The target is a metal-sensitive transcriptional regulator from Leptospira, possibly a single domain of it.

Target sequence: MDKKLESSKKIQDRLSRLEGHLKSVKRMVEEGKPCNDVIHQIAAVQAALSKVAKLMIEDHFSHSILAQTKSPELKTDLKEFMASIDNYFRTIH

Starting antibody, heavy-chain and light-chain variable domains: VH: QVQLQQSGAELVKPGASVKLSCKASGYTFTNNKVYWVKQRPGQGLEWIGEIDTDDGKTNFNEKFKSKATLTVDKSSSTAYMQLSSLTSEDSAVYYCTRGDYWEYWGQGTLVTVSA VL: DIQMTQSPASLSVSVGETVTITCRASENINAYLAWYQQKQGKSPQLLVYAAGILQDGVPSRFSGSGSGTQYSLKINSLQSEDFGSYYCQHDDPDIYTFGGGTKLEIK

Predicted complex (target, then binder):
């Protein structure tokens, strides 16, 4: 319960920062900033949103899937699976 | 008008502790964190740690975990950093900063550790 | 941890020149990068956040750019008040790393 609430606060903080970031990108468009500069900022917002989604998925995995798994062998396999997925996305990006 | 007012310069002996303050006034913030930064004379900037002023939760640069203690007093809008077991390596200017992008900075507090 | 390599360490330039300061990250930091100016004896001041967004009140002669691992701060038509030190910072929440700084001096 407390850890799920703390994770929600971290996600909310990141989303609040993203609201400000996106508002700044909108202002760049209004001011006629170069297209390439605006697109780089859009990509940055996308990367930050993906990070939020990834953190939410990891939290769900830990609290809803891993915590409810009784087999020690399956717990280990699930942890290794998630670690492999995380490493793959770090390697590509 | 946003202001972060830090406490005055400190001259302390090795082995002592010092408690620095950072009082916030005249502002509206979107986040509740206070961040602390170290700058040795003629050198660059190092992040020490942060504290959430709502719940007191901290996050530290590993280098400073055993050196610094962060606290807040919500009623006075003041954040504190205590530095323990001072050595000459701790002689520096210490800043507090706030905002989603660290847009507000205190004026800094000089700490001099001298035998 | 992510390392930030800032160059040059110092520059000696004249008023009116254009200056570019670079910052390289050890891995892709997705524009989680800020630039600060620190005048001698003063606190740092935010210039740019998110690699390319100018902080309110900062003169338009300053601009930030870059993506991935390579980022730059450009100062067009340098003015006398622009001398001082400049720092890049990787600012992904929970971890904050500064570059080594660039001292900008009058020639």
């Amino acid at each position: 319960m407390d850890k799920k609430l703390e994770s929600s606060k971290k996600i909310q903080d990141r989303l609040s920062r993203l609201e400000g970031h996106l508002k700044s990108v909108k202002r760049m468009v209004e001011e006629g900033k170069p297209c390439n500069d605006v697109i780089h900022q859009i990509a940055a917002v996308q990367a930050a949103l993906s990070k939020v989604a990834k953190l939410m998925i990891e939290d769900h995995f830990s609290h809803s899937i891993l915590a409810q798994t009784k087999s020690p062998e399956l717990k280990t396999d699930l942890k290794e699976f998630m670690a492999s997925i995380d490493n793959y996305f770090r390697t590509i990006h | 008008q946003v202001q972060l007012q830090q406490s005055g310069a400190e001259l302390v002996k090795p082995g002592a502790s010092v408690k620095l303050s950072c009082k916030a006034s005249g502002y509206t913030f979107t986040n509740n964190k206070v961040y602390w930064v170290k700058q040795r004379p003629g050198q660059g900037l190092e992040w020490i740690g942060e504290i959430d002023t709502d719940d007191g939760k901290t996050n530290f640069n590993e280098k400073f975990k055993s050196k610094a203690t962060l606290t807040v007093d919500k009623s006075s809008s003041t954040a504190y950093m205590q530095l323990s077991s001072l050595t000459s390596e701790d002689s520096a200017v210490y800043y507090c900063t706030r905002g989603d992008y660290w847009e507000y900075w205190g004026q800094g507090t000089l700490v001099t550790v001298s035998a | 941890d992510i390392q930030m390599t800032q160059s040059p360490a110092s520059l000696s330039v004249s008023v009116g020149e254009t200056v570019t300061i670079t910052c390289r990250a050890s891995e892709n930091i997705n524009a989680y990068l800020a630039w600060y100016q620190q005048k001698q004896g003063k606190s740092p001041q935010l210039l740019v956040y998110a690699a390319g967004i100018l902080q309110d009140g900062v003169p338009s002669r300053f601009s930030g750019s870059g993506s991935g691992t390579q980022y730059s701060l450009k100062i067009n038509s340098l003015q006398s008040e622009d001398f001082g030190s400049y720092y890049c910072q990787h600012d992904d929440p929970d971890i904050y790393t500064f570059g080594g700084g660039t001292k900008l001096e009058i020639k």

Every structure and binding effect below is a computed estimate, not a measurement, and would need to be confirmed at the bench. Residues are numbered sequentially along each chain.

**Trial 1: heavy-chain D55E + light-chain G52H**

Predicted binding outlook for D55E with G52H: likely negative, so the reference stayed as it was. Heavy-chain D55, in CDR-H2, formed a salt bridge with the target's K9. Light-chain G52, in CDR-L2, only grazed the target's Q41. The model gave no dependable placement for the mutant, so the new contacts are unknown. Glutamate keeps the negative charge, so charge alone can't explain the drop. Histidine is far bulkier than glycine, which may have been a problem in a tight spot.

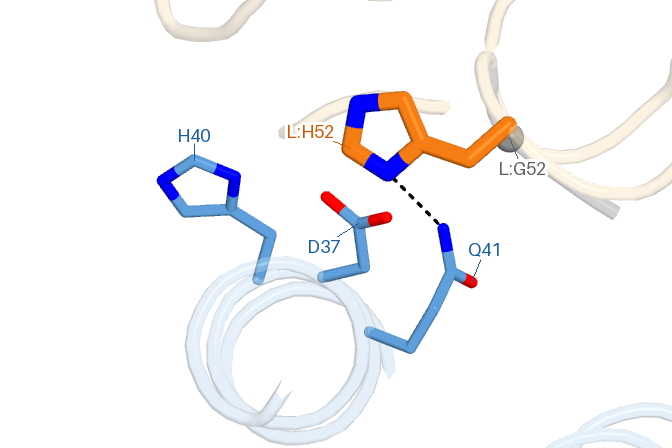
Light-chain G52H near the target's D37, H40 and Q41, with the old side chain in gray, the new one in orange and target residues in blue. These views use one predicted model apiece and draw its polar contacts as dashes; the text goes by what most predictions agree on, which may be fewer bonds.

**Trial 2: heavy-chain D55E + light-chain I53G**

When D55E and I53G were introduced together, the complex with the target was predicted to be weaker, and the reference was kept. D55 was again the partner of the target's K9. Light-chain I53, in CDR-L2, packed against the target's S24 and Q41. The mutant's pose was too uncertain to read contacts from, but glycine has no side chain, so that packing was probably lost. How much D55E contributed can't be separated out.

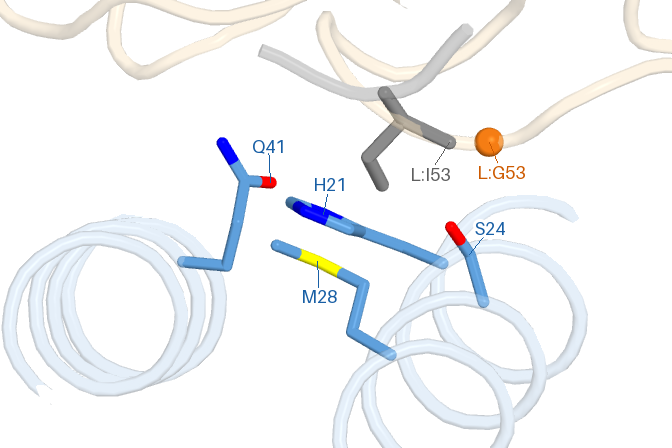
Light-chain I53G, with the target's H21, S24, M28 and Q41.

**Trial 3: light-chain Y49N + light-chain D91G**

In terms of predicted binding, Y49N with D91G was a step backward from the reference, which didn't change. Y49 is a framework residue that hydrogen-bonded to the target's S24. D91, in CDR-L3, made a salt bridge to the target's R17 as well as a hydrogen bond to it through its own backbone. The mutant's interface couldn't be modelled reliably. Glycine can't carry the charge that paired with R17, which is a likely part of the loss, though Y49N may have added to it.

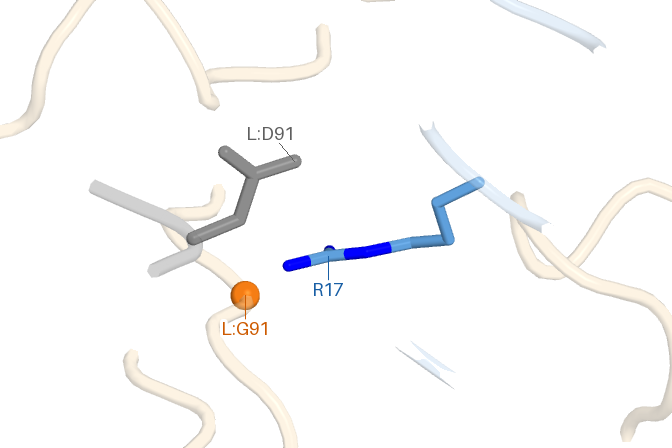
Light-chain D91G beside the target's R17.

**Trial 4: light-chain Y49I + light-chain D92S**

Y49I with D92S was a predicted loss for binding, so the reference carried on. Y49 again gave up its hydrogen bond partner role with the target's S24, since isoleucine's side chain can't hydrogen-bond. D92, in CDR-L3, had salt bridges to the target's R14 and K51. Serine is polar but uncharged, so it probably couldn't replace them. With no trustworthy pose for the mutant, that stays an inference, and the two mutations share the blame.

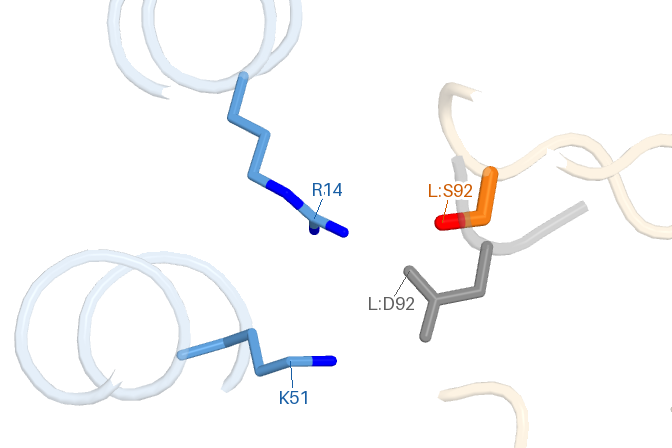
Light-chain D92S, with the target's R14 and K51.

**Trial 5: light-chain I53L + light-chain D92P**

Predicted binding outlook for I53L with D92P: strongly negative, and the reference stood. I53 packed on the target's S24 and Q41, while D92 bridged R14 and K51. Leucine is about the same size as isoleucine and just as greasy, so I53L looks mild on paper. Proline removes the acid, and it also stiffens the backbone. That makes D92P the easier suspect, but the model settled on no clear pose and the pair was never split.

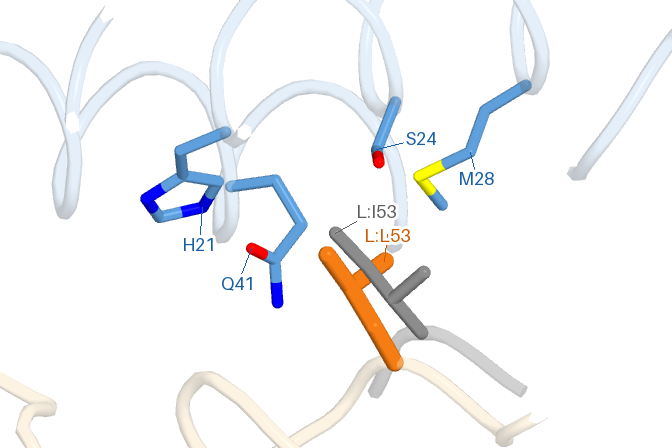
Light-chain I53L among the target's H21, S24, M28 and Q41.

**Trial 6: light-chain D92Y + light-chain P93V**

When D92Y and P93V were introduced, the complex with the target was predicted to be weaker. The reference was retained. These are neighbors in CDR-L3: D92 held the target's R14 and K51 by charge, and P93 packed on R14 and R17 while its backbone hydrogen-bonded to R14. The mutant's contacts couldn't be resolved. Tyrosine is larger than aspartate but neutral, so the likely cost was again the lost negative charge, with P93V as a possible contributor.

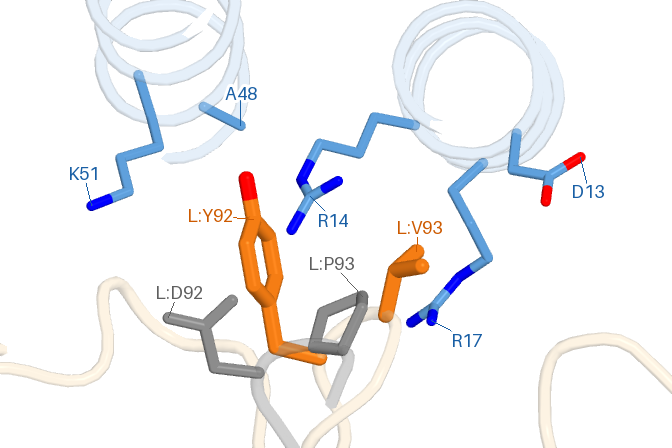
Light-chain D92Y and P93V, with the target's D13, R14, R17, A48 and K51.

**Trial 7: light-chain A50P + light-chain I53L**

In terms of predicted binding, A50P with I53L was a large step backward from the reference, which stayed put. Both sit in CDR-L2. A50 packed on the target's H21, and its backbone hydrogen-bonded to Q41. I53 packed on S24 and Q41. Proline restricts the backbone, which may have disturbed the loop, but no convincing pose came out to check that against. I53L was also present, so neither mutation can be singled out.

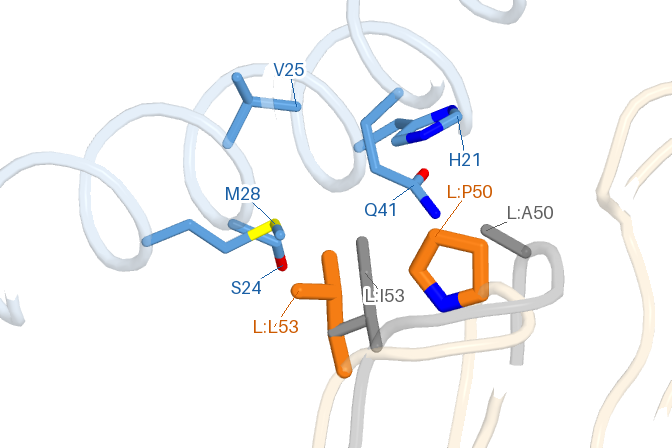
Light-chain A50P and I53L around the target's H21, S24, V25, M28 and Q41.

**Trial 8: light-chain P93D + light-chain D94E**

P93D with D94E was predicted to be binding-neutral, so the reference wasn't replaced. The new D93 still packed on the target's R14 and R17 and added a salt bridge with R17. Next to it, D94 had made a salt bridge with the target's K10, whereas E94 just brushed R14. Elsewhere, D91 lost its backbone hydrogen bond to R17, and D92 lost its salt bridge with R14. The new charge pair seems to have been offset by those losses.

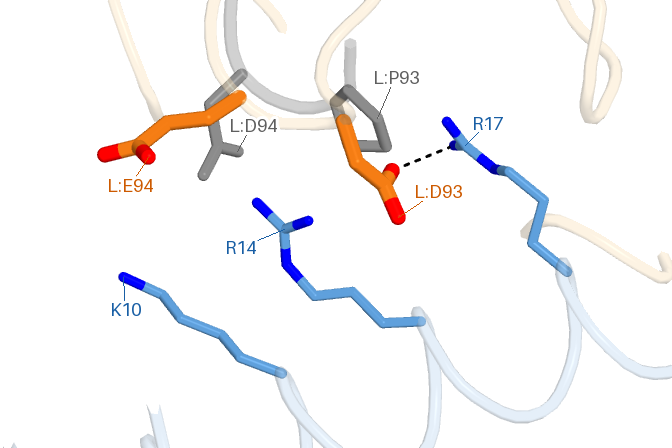
Light-chain P93D and D94E facing the target's K10, R14 and R17.

**Trial 9: light-chain N28Y + light-chain G52K**

Predicted binding outlook for N28Y with G52K: likely negative, and the reference was unchanged. Neither position did much beforehand. N28, in CDR-L1, skimmed the target's H93, and G52 touched Q41 only lightly. Since no reliable pose was found, the contacts don't explain the result. One possibility is that both new side chains, being much larger than the old ones, were hard to fit.

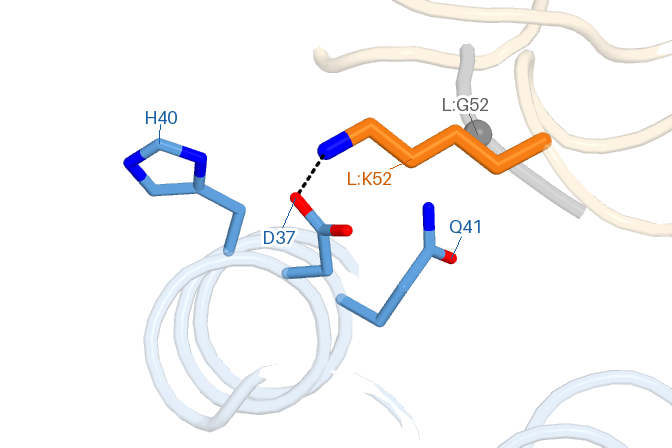
Light-chain G52K, with the target's D37, H40 and Q41.

**Trial 10: light-chain Y49P + light-chain D91Q**

When Y49P and D91Q were introduced, the complex with the target was predicted to be weaker, so the reference remained. Y49 had its hydrogen bond to the target's S24, and D91 its salt bridge and backbone hydrogen bond to R17. Proline has neither the ring nor the hydroxyl of tyrosine. Glutamine is polar but carries no charge to pair with R17. Either change could plausibly hurt, and the uncertain pose doesn't say which mattered more.

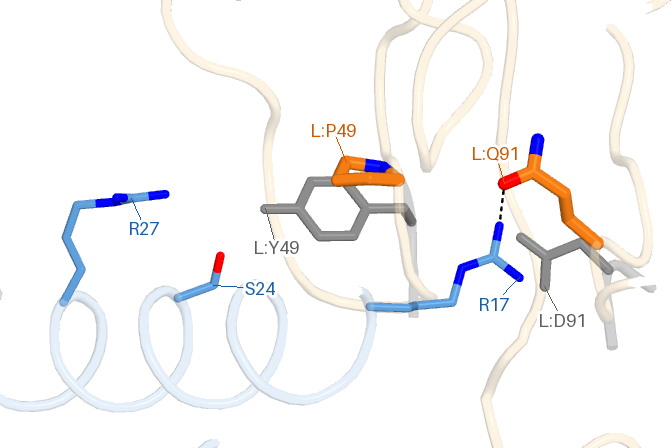
Light-chain Y49P and D91Q near the target's R17, S24 and R27.

**Trial 11: heavy-chain D100F + light-chain I53M**

In terms of predicted binding, D100F with I53M was an improvement over the reference, and this mutant became the new reference. Heavy-chain D100, in CDR-H3, had only skimmed the target's R17; F100 packed on D13, S16 and R17. Light-chain M53 kept the contacts with S24 and Q41 and added V25 and M28. Heavy-chain Y101 also gained a hydrogen bond to R17, and light-chain Y49 packed on H21. More buried nonpolar surface is the likely reason, but the two mutations weren't tested apart.

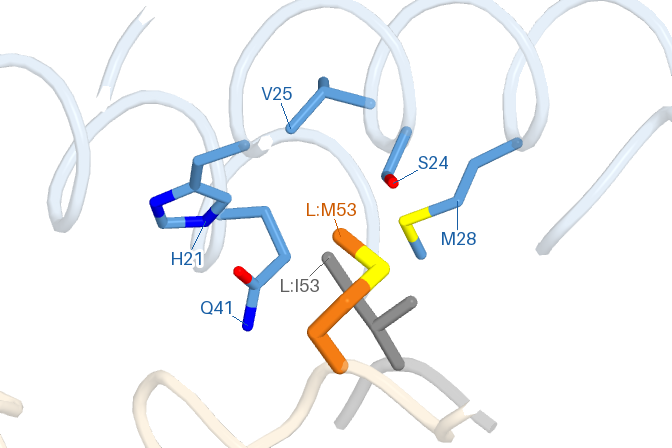
Light-chain I53M, with the target's H21, S24, V25, M28 and Q41.

**Trial 12: heavy-chain D55V + light-chain P93K**

D55V with P93K was a predicted loss for binding against the updated reference, which was kept. The mutant was modelled in a different pose. Heavy-chain V55 packed on the target's T91 instead of pairing with K9. Light-chain K93 left R14 and R17, packed on E58, and hydrogen-bonded through its backbone to K54 and R90. Valine can't form a salt bridge, and a lysine would be repelled by the arginines P93 used to cover. Either could have favored the shift.

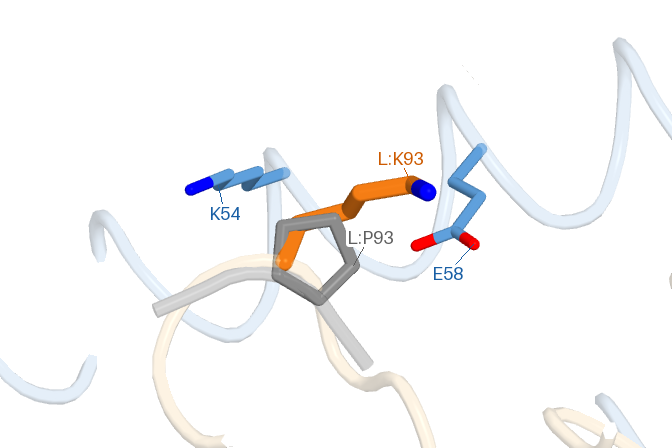
Light-chain P93K, with the old binder laid onto the new pose and the target's K54 and E58 shown.

**Trial 13: heavy-chain D55E + light-chain D91H**

Predicted binding outlook for D55E with D91H: strongly negative, so the reference held. The pose changed here too. Heavy-chain E55 had no steady contact with the target, where D55 had paired with K9. Light-chain H91 merely grazed the target's E58, where D91 had held R17 by both charge and backbone. Histidine lacks aspartate's negative charge, a likely factor, though the two effects remain tangled.

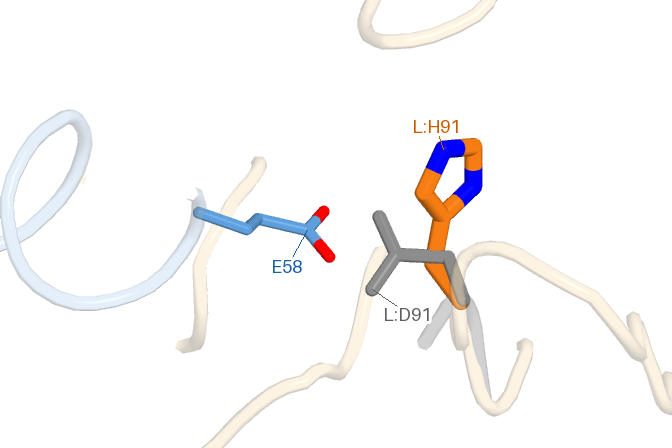
Light-chain D91H, with the old binder laid onto the new pose and the target's E58 shown.

**Trial 14: heavy-chain D52Y + light-chain G52A**

When D52Y and G52A were introduced, the complex with the target was predicted to be weaker, and the reference stayed in place. Heavy-chain D52, in CDR-H2, had a salt bridge with the target's K9, despite sitting near the like-charged D13. Y52 only packed on K9. Light-chain A52 grazed Q41 just as G52 had. Two new salt bridges appeared, heavy-chain K33 to D13 and light-chain D94 to R14, but Y49 lost its packing on H21 and M53 its packing on V25. Losing the acid beside K9 probably counted.

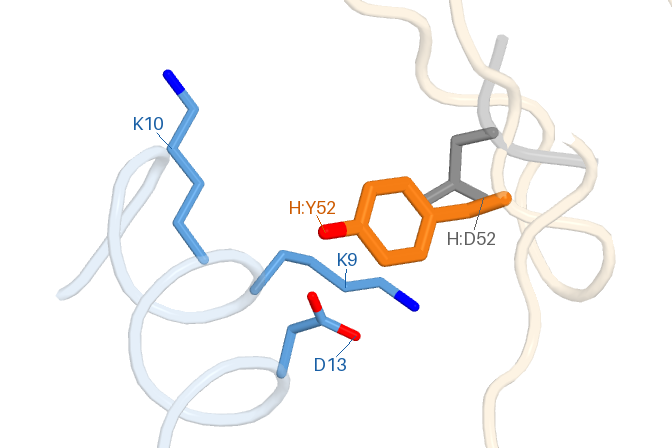
Heavy-chain D52Y beside the target's K9, K10 and D13.

**Trial 15: light-chain N30D + light-chain Y32E**

In terms of predicted binding, N30D with Y32E was an improvement over the reference, and the mutant took its place. Both lie in CDR-L1. N30 had brushed the target's A47, and D30 packed on it. Y32 had packed on A48, and E32 formed a salt bridge with K51. Heavy-chain F100 gained a backbone hydrogen bond to R17, while D54 lost a salt bridge with K9 and Y101 its hydrogen bond to R17. An acid facing a lysine is the likeliest benefit, though N30D came along with it.

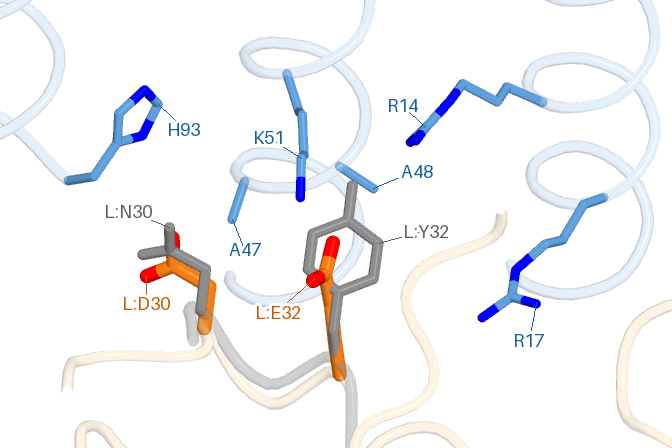
Light-chain N30D and Y32E, with the target's R14, R17, A47, A48, K51 and H93.

**Trial 16: light-chain D91V + light-chain D94N**

D91V with D94N was a large predicted loss for binding, so the reference was not displaced. Both are in CDR-L3. D91 had its salt bridge and backbone hydrogen bond to the target's R17, and D94 had salt bridges with K10 and R14. The mutant gave no pose worth interpreting. Two negative charges were removed opposite a basic patch, which probably explains much of the drop, without showing how it divides between them.

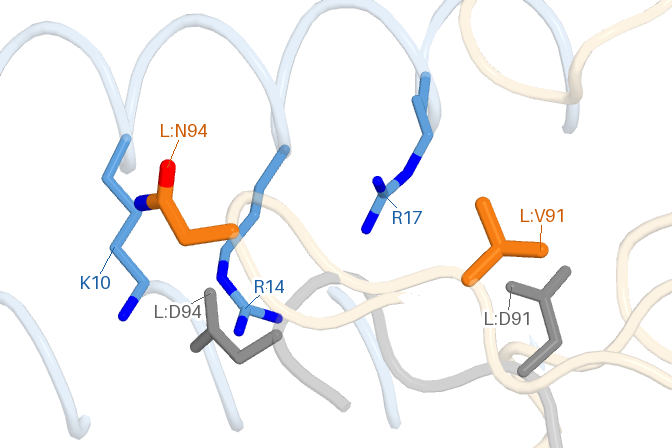
Light-chain D91V and D94N, with the target's K10, R14 and R17.

**Trial 17: light-chain A31F + light-chain P93F**

Predicted binding outlook for A31F with P93F: likely positive, and this mutant became the reference. A31, in CDR-L1, had barely met the target's A44; F31 packed on H40, A43, A44 and A47. F93 kept P93's packing on R14 and R17 and added D13. G66 and D92 gained backbone hydrogen bonds to H40 and R14. In exchange, heavy-chain F100 lost its packing on D13, Y101 its hydrogen bond to R17's backbone, and D91 its backbone hydrogen bond to R17. The larger aromatic surfaces probably outweighed that, but their shares are unknown.

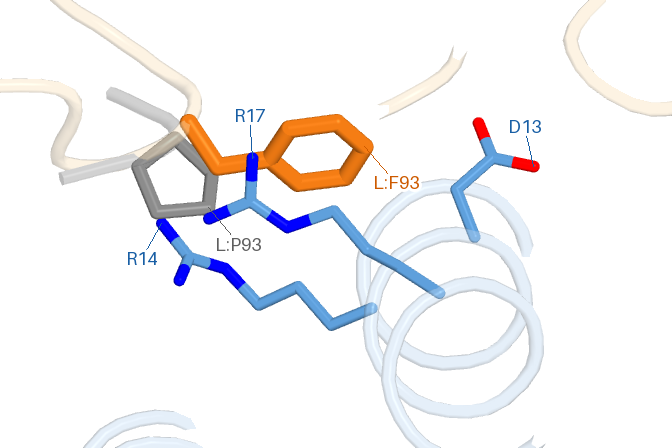
Light-chain P93F against the target's D13, R14 and R17.

**Where it ended up**

The last reference was the best design overall, and it was predicted to bind far better than the starting antibody. It carries heavy-chain D100F and light-chain N30D, A31F, Y32E, I53M and P93F.

Final antibody, heavy-chain and light-chain variable domains: VH: QVQLQQSGAELVKPGASVKLSCKASGYTFTNNKVYWVKQRPGQGLEWIGEIDTDDGKTNFNEKFKSKATLTVDKSSSTAYMQLSSLTSEDSAVYYCTRGFYWEYWGQGTLVTVSA VL: DIQMTQSPASLSVSVGETVTITCRASENIDFELAWYQQKQGKSPQLLVYAAGMLQDGVPSRFSGSGSGTQYSLKINSLQSEDFGSYYCQHDDFDIYTFGGGTKLEIK

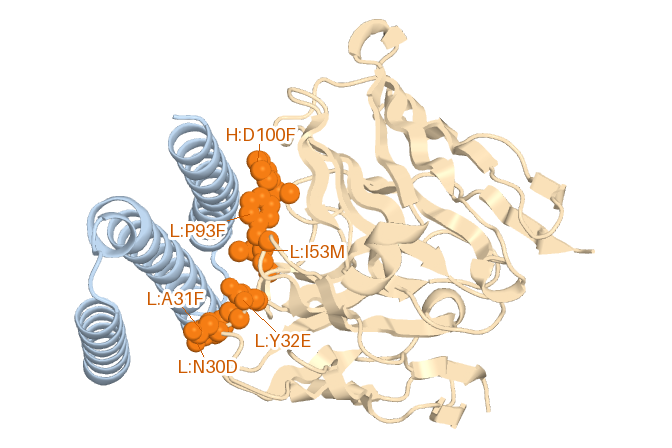
The whole final complex, with the target in pale blue, the binder in pale orange and the side chains that differ from the start as orange spheres.

**What this target wants from a binder**

The target's helices present a basic face, with greasy patches alongside, and the predictions favor a binder that answers both. Against the basic residues, keep acids. Light-chain D91 (facing R17) and D92 (facing R14 and K51 at the start) were replaced only by uncharged or weakly basic residues, and every such mutant was predicted to be worse. E32, facing K51, arrived in a mutant that improved. Heavy-chain D52 and D55 both pair with K9. Valine at 55 and tyrosine at 52 came with losses, but so did glutamate at 55 all three times, so aspartate looks safer than just any acid.

Against the greasy patches, use larger nonpolar side chains. Light-chain F31 covers H40 and the alanines, M53 reaches S24, V25, M28 and Q41, and heavy-chain F100 lies on S16 and R17. At light-chain 93, phenylalanine came with a gain, aspartate was neutral, and valine and lysine came with losses, so broad contact with R14 and R17 seems to suit it best. Keep the tyrosine at light-chain 49, since asparagine, isoleucine and proline all appeared in weaker mutants.

Avoid adding bulk at light-chain G52, where histidine, lysine and even alanine accompanied losses, and be wary of proline at 50 or 92. All of these mutations were tested in pairs, so each lesson about a single position is a lead to test, not a settled rule.